Substitutions in a minibinder against a BadM/Rrf2 family transcriptional regulator

The target is a bacterial transcriptional regulator of the BadM/Rrf2 family.

Target sequence: MVITRATEYAIRAILYMAKFPPGEIILKKDICRTQGVTPAFLTKIFQPLVRAGIVGSQRGVGGGFYLNRPPQQISLYDIYREEEDPLLINTCLGDKGCCERDDFCPVHQAWQQVRRGMIETLKQYDFARLAQEEQSNLNRLMAGLAGQPAAARHSCPVDVSQGS

Starting binder sequence: GLLRALRRKIRRIPDPRVRRRFLELMRELRRARSPREMLEAALRFDDHLDEVRDANRGDPEVLRILDAVYSADADVFYEAHDNQ

In silico complex, binder last:
């Protein structure tokens, strides 16, 4: 399975947005600057997610996007399904009648199980979990780069309290 | 190409002052020498589009032209960002 750049950027943008309360409008320019995407590209890749009710949008000056569901209710599969063509592990899993052996082929049935397993796996990763894991990973990385015990460097709450 | 198509859409804008500003911003996009410079130029382009859209809320013909400009701008960057 190879996902497109559009799907990669959509996942990154949703992950960034998952750090904010549901319904909070995140400025389009803030998403663009943090994710390195142009505003027109961001809007285009978000269109399927808006149609699916995953993302909401607000137009005009000061406009942007918001999560229309709690991040706990948005999985990697929800993004994949809206951005990509149907998951095909093998061409025989394509349209009805794609393979004349569909009724009795045990290899076809094996490919169906692989596809089901991949979909189930993608459904297990919601954006609340992913956002928490990213923050933990970033905290550990920053502690390592500072060359000091993490507690000594990350005990300054002033930056966190003034981030609003 | 796609940049020429974008310029043609911009030239449909009736207000010459608005049209001139878009063409200046398009030149900034073409002159960008880094991904950061290109992103900031694209953000200024988008800001101008939003301002013009707000100023023309009551003019459906102008709004349709602006939607075409926005779509053409998205096409320029979609191929640059998508899966390649």
């Amino acid at each position: 399975m190879v996902i497109t750049r559009a799907t990669e950027y959509a996942i990154r943008a949703i992950l960034y947005m998952a750090k904010f309360p549901p319904g909070e409008i995140i400025l389009k320019k803030d998403i663009c600057r943090t994710q390195g995407v142009t505003p027109a590209f961001l809007t285009k890749i978000f269109q399927p997610l808006v149609r699916a009710g995953i993302v909401g949008s607000q137009r005009g000056v000061g406009g942007g996007f918001y999560l229309n569901r709690p991040p706990q209710q948005i999985s990697l599969y929800d993004i994949y399904r809206e951005e990509e063509d149907p998951l095909l592990i093998n061409t025989c899993l394509g349209d009805k009648g794609c393979c004349e052996r569909d009724d009795f082929c045990p290899v076809h049935q094996a490919w169906q199980q692989v596809r089901r397993g991949m979909i189930e796996t993608l459904k297990q990763y919601d954006f609340a979990r992913l956002a928490q894991e990213e923050q933990s990973n970033l905290n550990r990385l920053m502690a390592g780069l500072a060359g000091q015990p993490a507690a000594a460097r990350h005990s300054c709450p002033v930056d966190v309290s003034q981030g609003s | 190409g796609l940049l020429r198509a974008l310029r043609r859409k911009i030239r449909r804008i009736p207000d010459p002052r608005v049209r001139r500003r878009f063409l200046e911003l398009m030149r900034e996009l073409r002159r960008a020498r880094s991904p950061r410079e290109m992103l900031e130029a694209a953000l200024r382009f988008d800001d101008h589009l939003d301002e013009v859209r707000d100023a023309n809320r009551g003019d459906p013909e102008v709004l349709r032209i602006l939607d075409a400009v926005y779509s053409a701008d998205a096409d320029v960057f979609y191929e640059a960002h998508d899966n390649q």

All structures and outcomes here are computed predictions, and none has been tested by experiment.

1. Problem: What happens to affinity for the target when D50->E + Y70->F is introduced into the starting binder? Solution: Predicted affinity rises, and this variant becomes the incumbent. On binder helix 3, D50 only grazes target K28 and G60, whereas the longer E50 rests against G60 and hydrogen-bonds to its backbone. On helix 4, F70 keeps the tyrosine's packing against target A40 and T43 but loses the hydrogen bond to T43. Glutamate's reach may explain the gain, though neither substitution is tested alone.

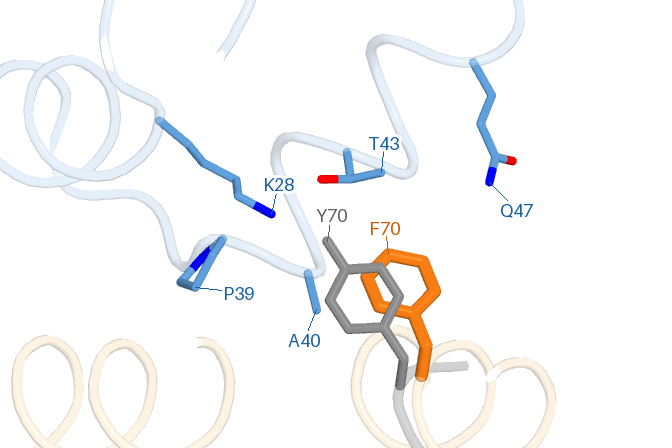
Binder Y70->F beside target K28, P39, A40, T43 and Q47, with the old side chain gray, the new one orange and target residues blue. Here and below, any dashes link polar atoms that lie close in one sampled model; only those that persist from model to model count as bonds in the text.

2. Problem: Assess whether D46->N + D82->N damages binding to the target. Solution: It does; predicted binding suffers, and the incumbent stays. On binder helix 3, N46 still touches target P39 but lacks the aspartate's salt bridge to K28. On helix 4, N82 turns a faint contact into packing against target R5 and a hydrogen bond to the A6 backbone. The lost charge pair plausibly outweighs these additions.

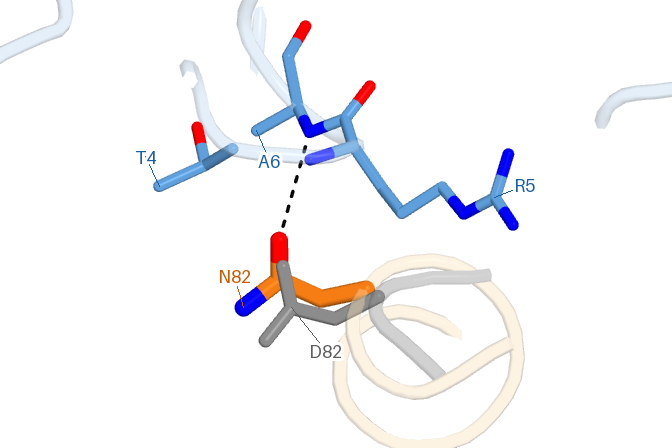
Binder D82->N beside target T4, R5 and A6.

3. Problem: Predict the direction in which D73->W + F77->L shifts affinity for the target. Solution: Downward; predicted affinity drops sharply, and the pair is discarded. On the incumbent's helix 4, D73 brushes target A40 and F77 lies against target T38. The variant cannot be placed reliably, so its contacts are unknown. Tryptophan may be too bulky here, but its effect cannot be separated from the leucine's.

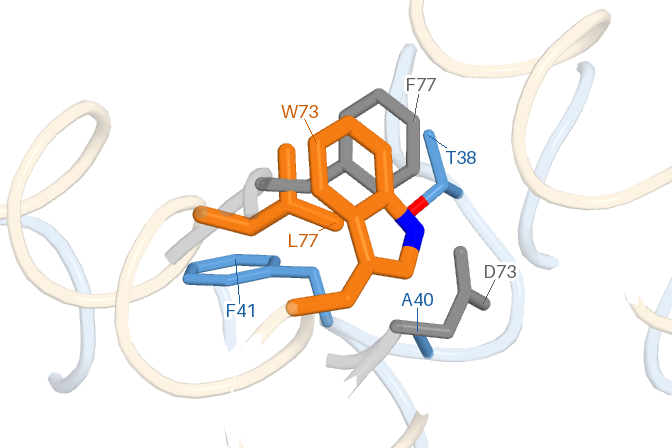
Binder D73->W + F77->L beside target T38, A40 and F41.

4. Problem: Is D46->K an upgrade over the incumbent for binding? Solution: No, it is a large predicted downgrade and is not kept. Binder D46 pairs with target K28 and touches P39, while the lysine variant has no dependable modelled position. Charge reversal probably replaces attraction to K28 with repulsion.

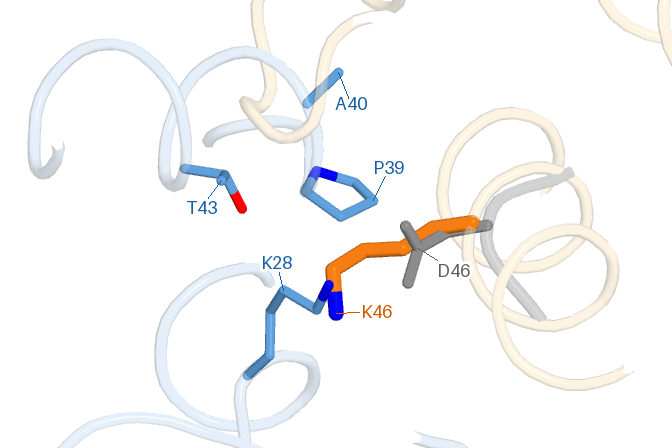
Binder D46->K, overlaid on the incumbent's pose, beside target K28, P39, A40 and T43.

5. Problem: What happens to affinity when D46->W is introduced into the binder? Solution: Predicted affinity falls, so D46 stays. Tryptophan lies against target K28, K29 and P39 but cannot form the salt bridge. Binder L43 also loses contact with target C32, and binder A74 with target K44. The added surface apparently does not make up for the missing charge.

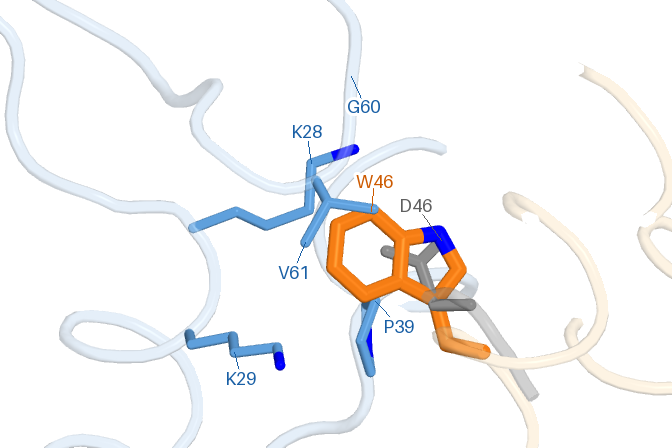
Binder D46->W beside target K28, K29, P39, G60 and V61.

6. Problem: Assess whether E40->Y damages binding to the target. Solution: It does; predicted binding suffers badly, and the incumbent stands. E40, on binder helix 3, forms a salt bridge with target R33, whereas tyrosine finds no lasting partner. Binder L39 and L43 both lose R33, and L43 also loses target C32. This suggests that the charge pair helps hold the neighboring leucines against the target.

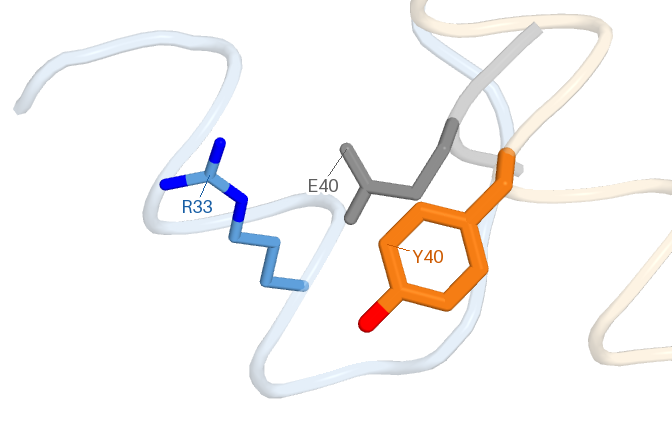
Binder E40->Y beside target R33.

7. Problem: Predict the direction in which D46->F shifts affinity. Solution: Downward; predicted affinity drops steeply, and D46 is retained. No trustworthy arrangement of the complex emerges. Like asparagine, lysine and tryptophan, phenylalanine offers target K28 no negative charge, which is probably their shared weakness. The contacts do not explain why it fares worse than tryptophan.

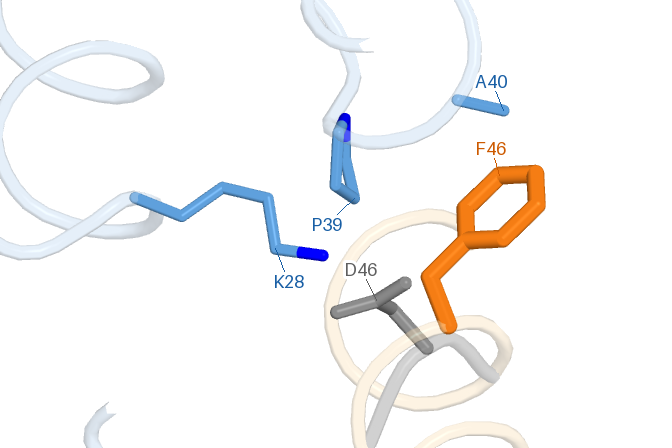
Binder D46->F, overlaid on the incumbent's pose, beside target K28, P39 and A40.

8. Problem: Is L39->K + L43->E an upgrade over the incumbent for binding? Solution: No, it is a large predicted downgrade and is set aside. Both leucines, on binder helix 3, cover target C32 and R33, and L43 also reaches K29 and P39. The variant's placement is uncertain. Charged groups are costly to bury and probably suit this patch poorly, although this step isolates neither substitution.

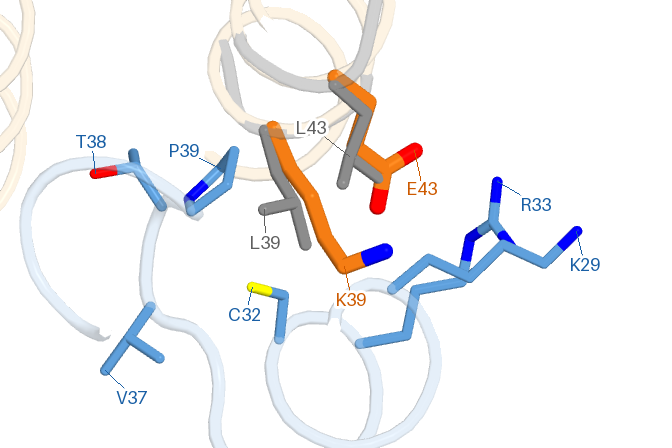
Binder L39->K + L43->E, overlaid on the incumbent's pose, beside target K29, C32, R33, V37, T38 and P39.

9. Problem: What happens to affinity when L39->K + E40->M is introduced into the binder? Solution: Predicted affinity falls sharply, and the incumbent remains. The new contacts cannot be read with confidence. Methionine removes the charge that pairs with target R33, while lysine puts a positive charge where leucine meets target C32 and R33. Either or both could be responsible.

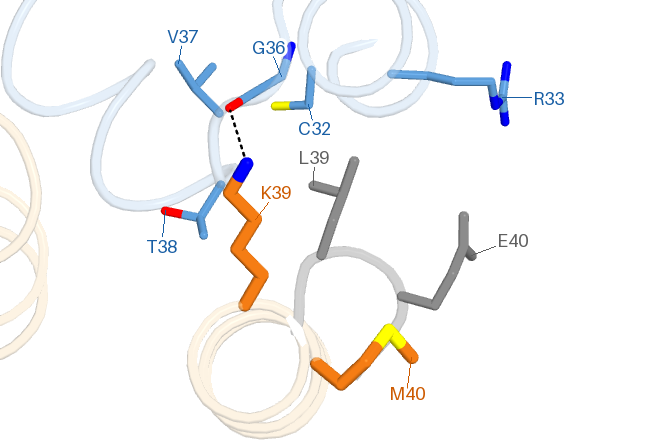
Binder L39->K + E40->M beside target C32, R33, G36, V37 and T38.

10. Problem: Assess whether L43->F + F77->I damages binding to the target. Solution: It does; predicted binding suffers, and neither substitution is kept. Binder F43 meets the same target residues as leucine: K29, C32, R33 and P39. Binder I77 keeps the contact with target T38 and adds F41. These contacts do not account for the decline.

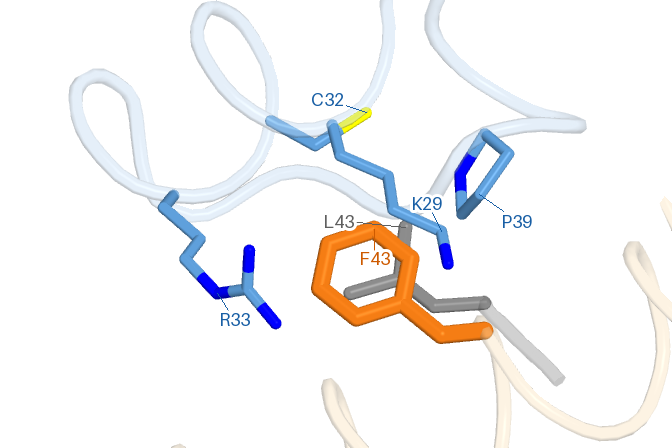
Binder L43->F beside target K29, C32, R33 and P39.

11. Problem: Predict the direction in which F70->E shifts affinity. Solution: Upward; affinity is expected to rise, and E70 joins the incumbent. The binder trades the ring's packing against target A40 and T43 for a salt bridge with R59, in a target loop. Binder R53 also settles against R59. Pairing with this arginine appears to be worth more than the aromatic contact.

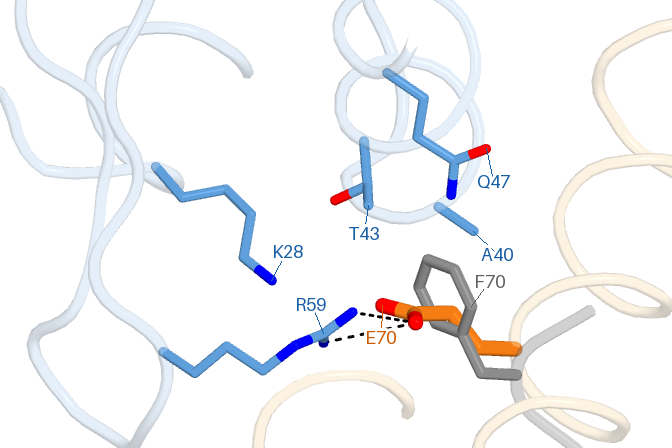
Binder F70->E beside target K28, A40, T43, Q47 and R59.

12. Problem: Is F77->G an upgrade over the incumbent for binding? Solution: Yes, it is a predicted upgrade and is carried forward. Binder F77 presses against target T38, whereas glycine only skims T38 and F41. One helical turn along, binder H81 gains packing against target V37 and a hydrogen bond to the T38 backbone. Glycine usually destabilizes a helix, but removing the ring may let H81 sit closer.

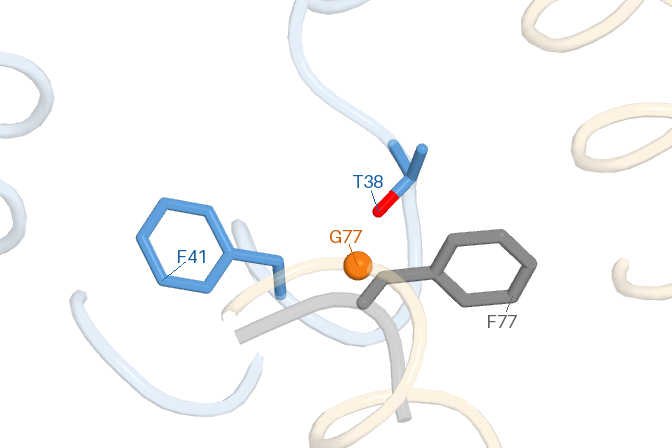
Binder F77->G beside target T38 and F41.

13. Problem: What happens to affinity when E70->D is introduced into the binder? Solution: Predicted affinity falls, so E70 stays. Aspartate loses the salt bridge with target R59 and merely brushes A40. The incumbent's bridges from E50 to target K28 and R59, and from D75 to target K44, also disappear, although binder Y78 gains contact with K44. Since the charge is unchanged, shorter reach is the likely cause.

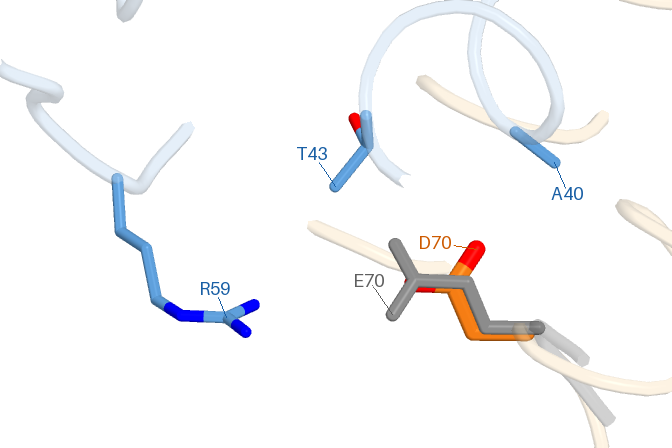
Binder E70->D beside target A40, T43 and R59.

14. Problem: Assess whether E51->Y damages binding to the target. Solution: It doesn't; predicted binding is about the same, and the incumbent is kept. E51, on binder helix 3, leans on target V61, which tyrosine hardly touches. That contact seems to contribute little.

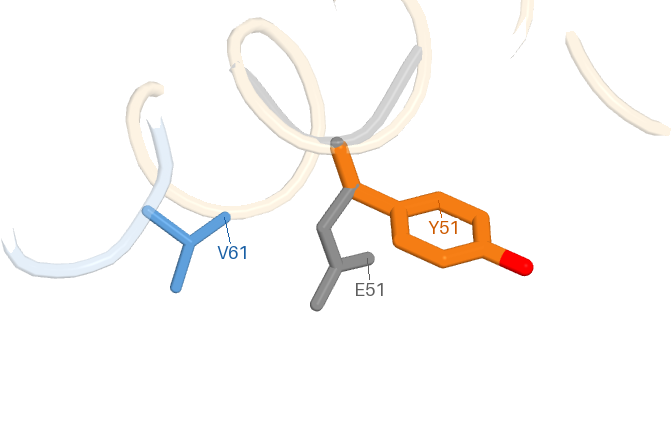
Binder E51->Y beside target V61.

15. Problem: Predict the direction in which D75->E shifts affinity. Solution: Neither direction; predicted affinity is roughly unchanged, and D75 stays. On binder helix 4, D75 forms a salt bridge with target K44, while glutamate makes no persistent target contact. This bridge appears dispensable.

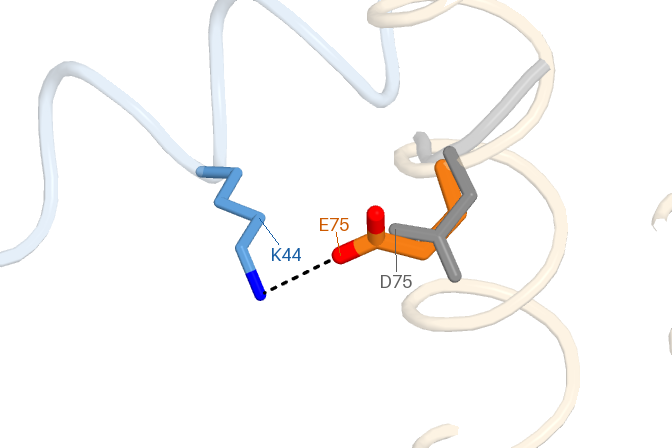
Binder D75->E beside target K44.

The best design overall is the incumbent from step 12. It differs from the start by D50->E + Y70->E + F77->G and is predicted to bind far better, with a confidently modelled interface.

Final binder sequence: GLLRALRRKIRRIPDPRVRRRFLELMRELRRARSPREMLEAALRFDDHLEEVRDANRGDPEVLRILDAVESADADVGYEAHDNQ

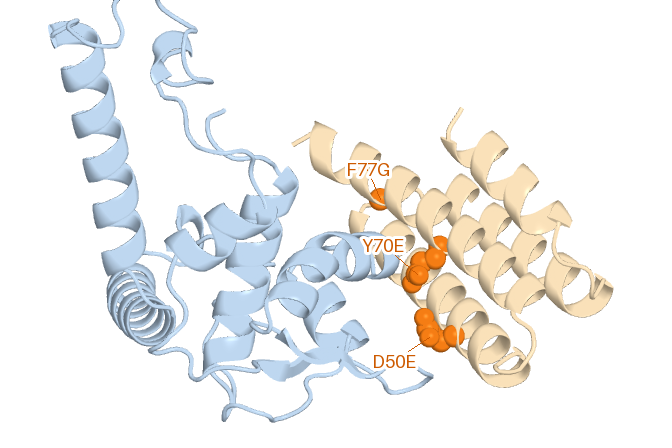
The final complex, with the target pale blue, the binder pale orange and the side chains that differ from the start as orange spheres.

The predictions favor a binder whose helices 3 and 4 present acidic side chains to the target's basic ones. Support is clearest for binder E40 facing target R33, D46 facing K28, and E70 facing R59, where glutamate does better than aspartate or phenylalanine. Binder E50 bridges target K28 and R59 in the final model, though its contribution is never isolated.

They also favor keeping binder L39 and L43 over target C32 and R33, on the evidence of paired substitutions. Glycine is preferred to phenylalanine at binder position 77, with nearby Y78 on target F41 and H81 on target Y9, V37 and F41. Binder positions 51 and 75 tolerate the substitutions tried.

The predictions argue against removing the negative charge at binder position 40 or 46, shortening the acid at 70 and, less certainly, placing charges at 39 and 43 or bulk at 73.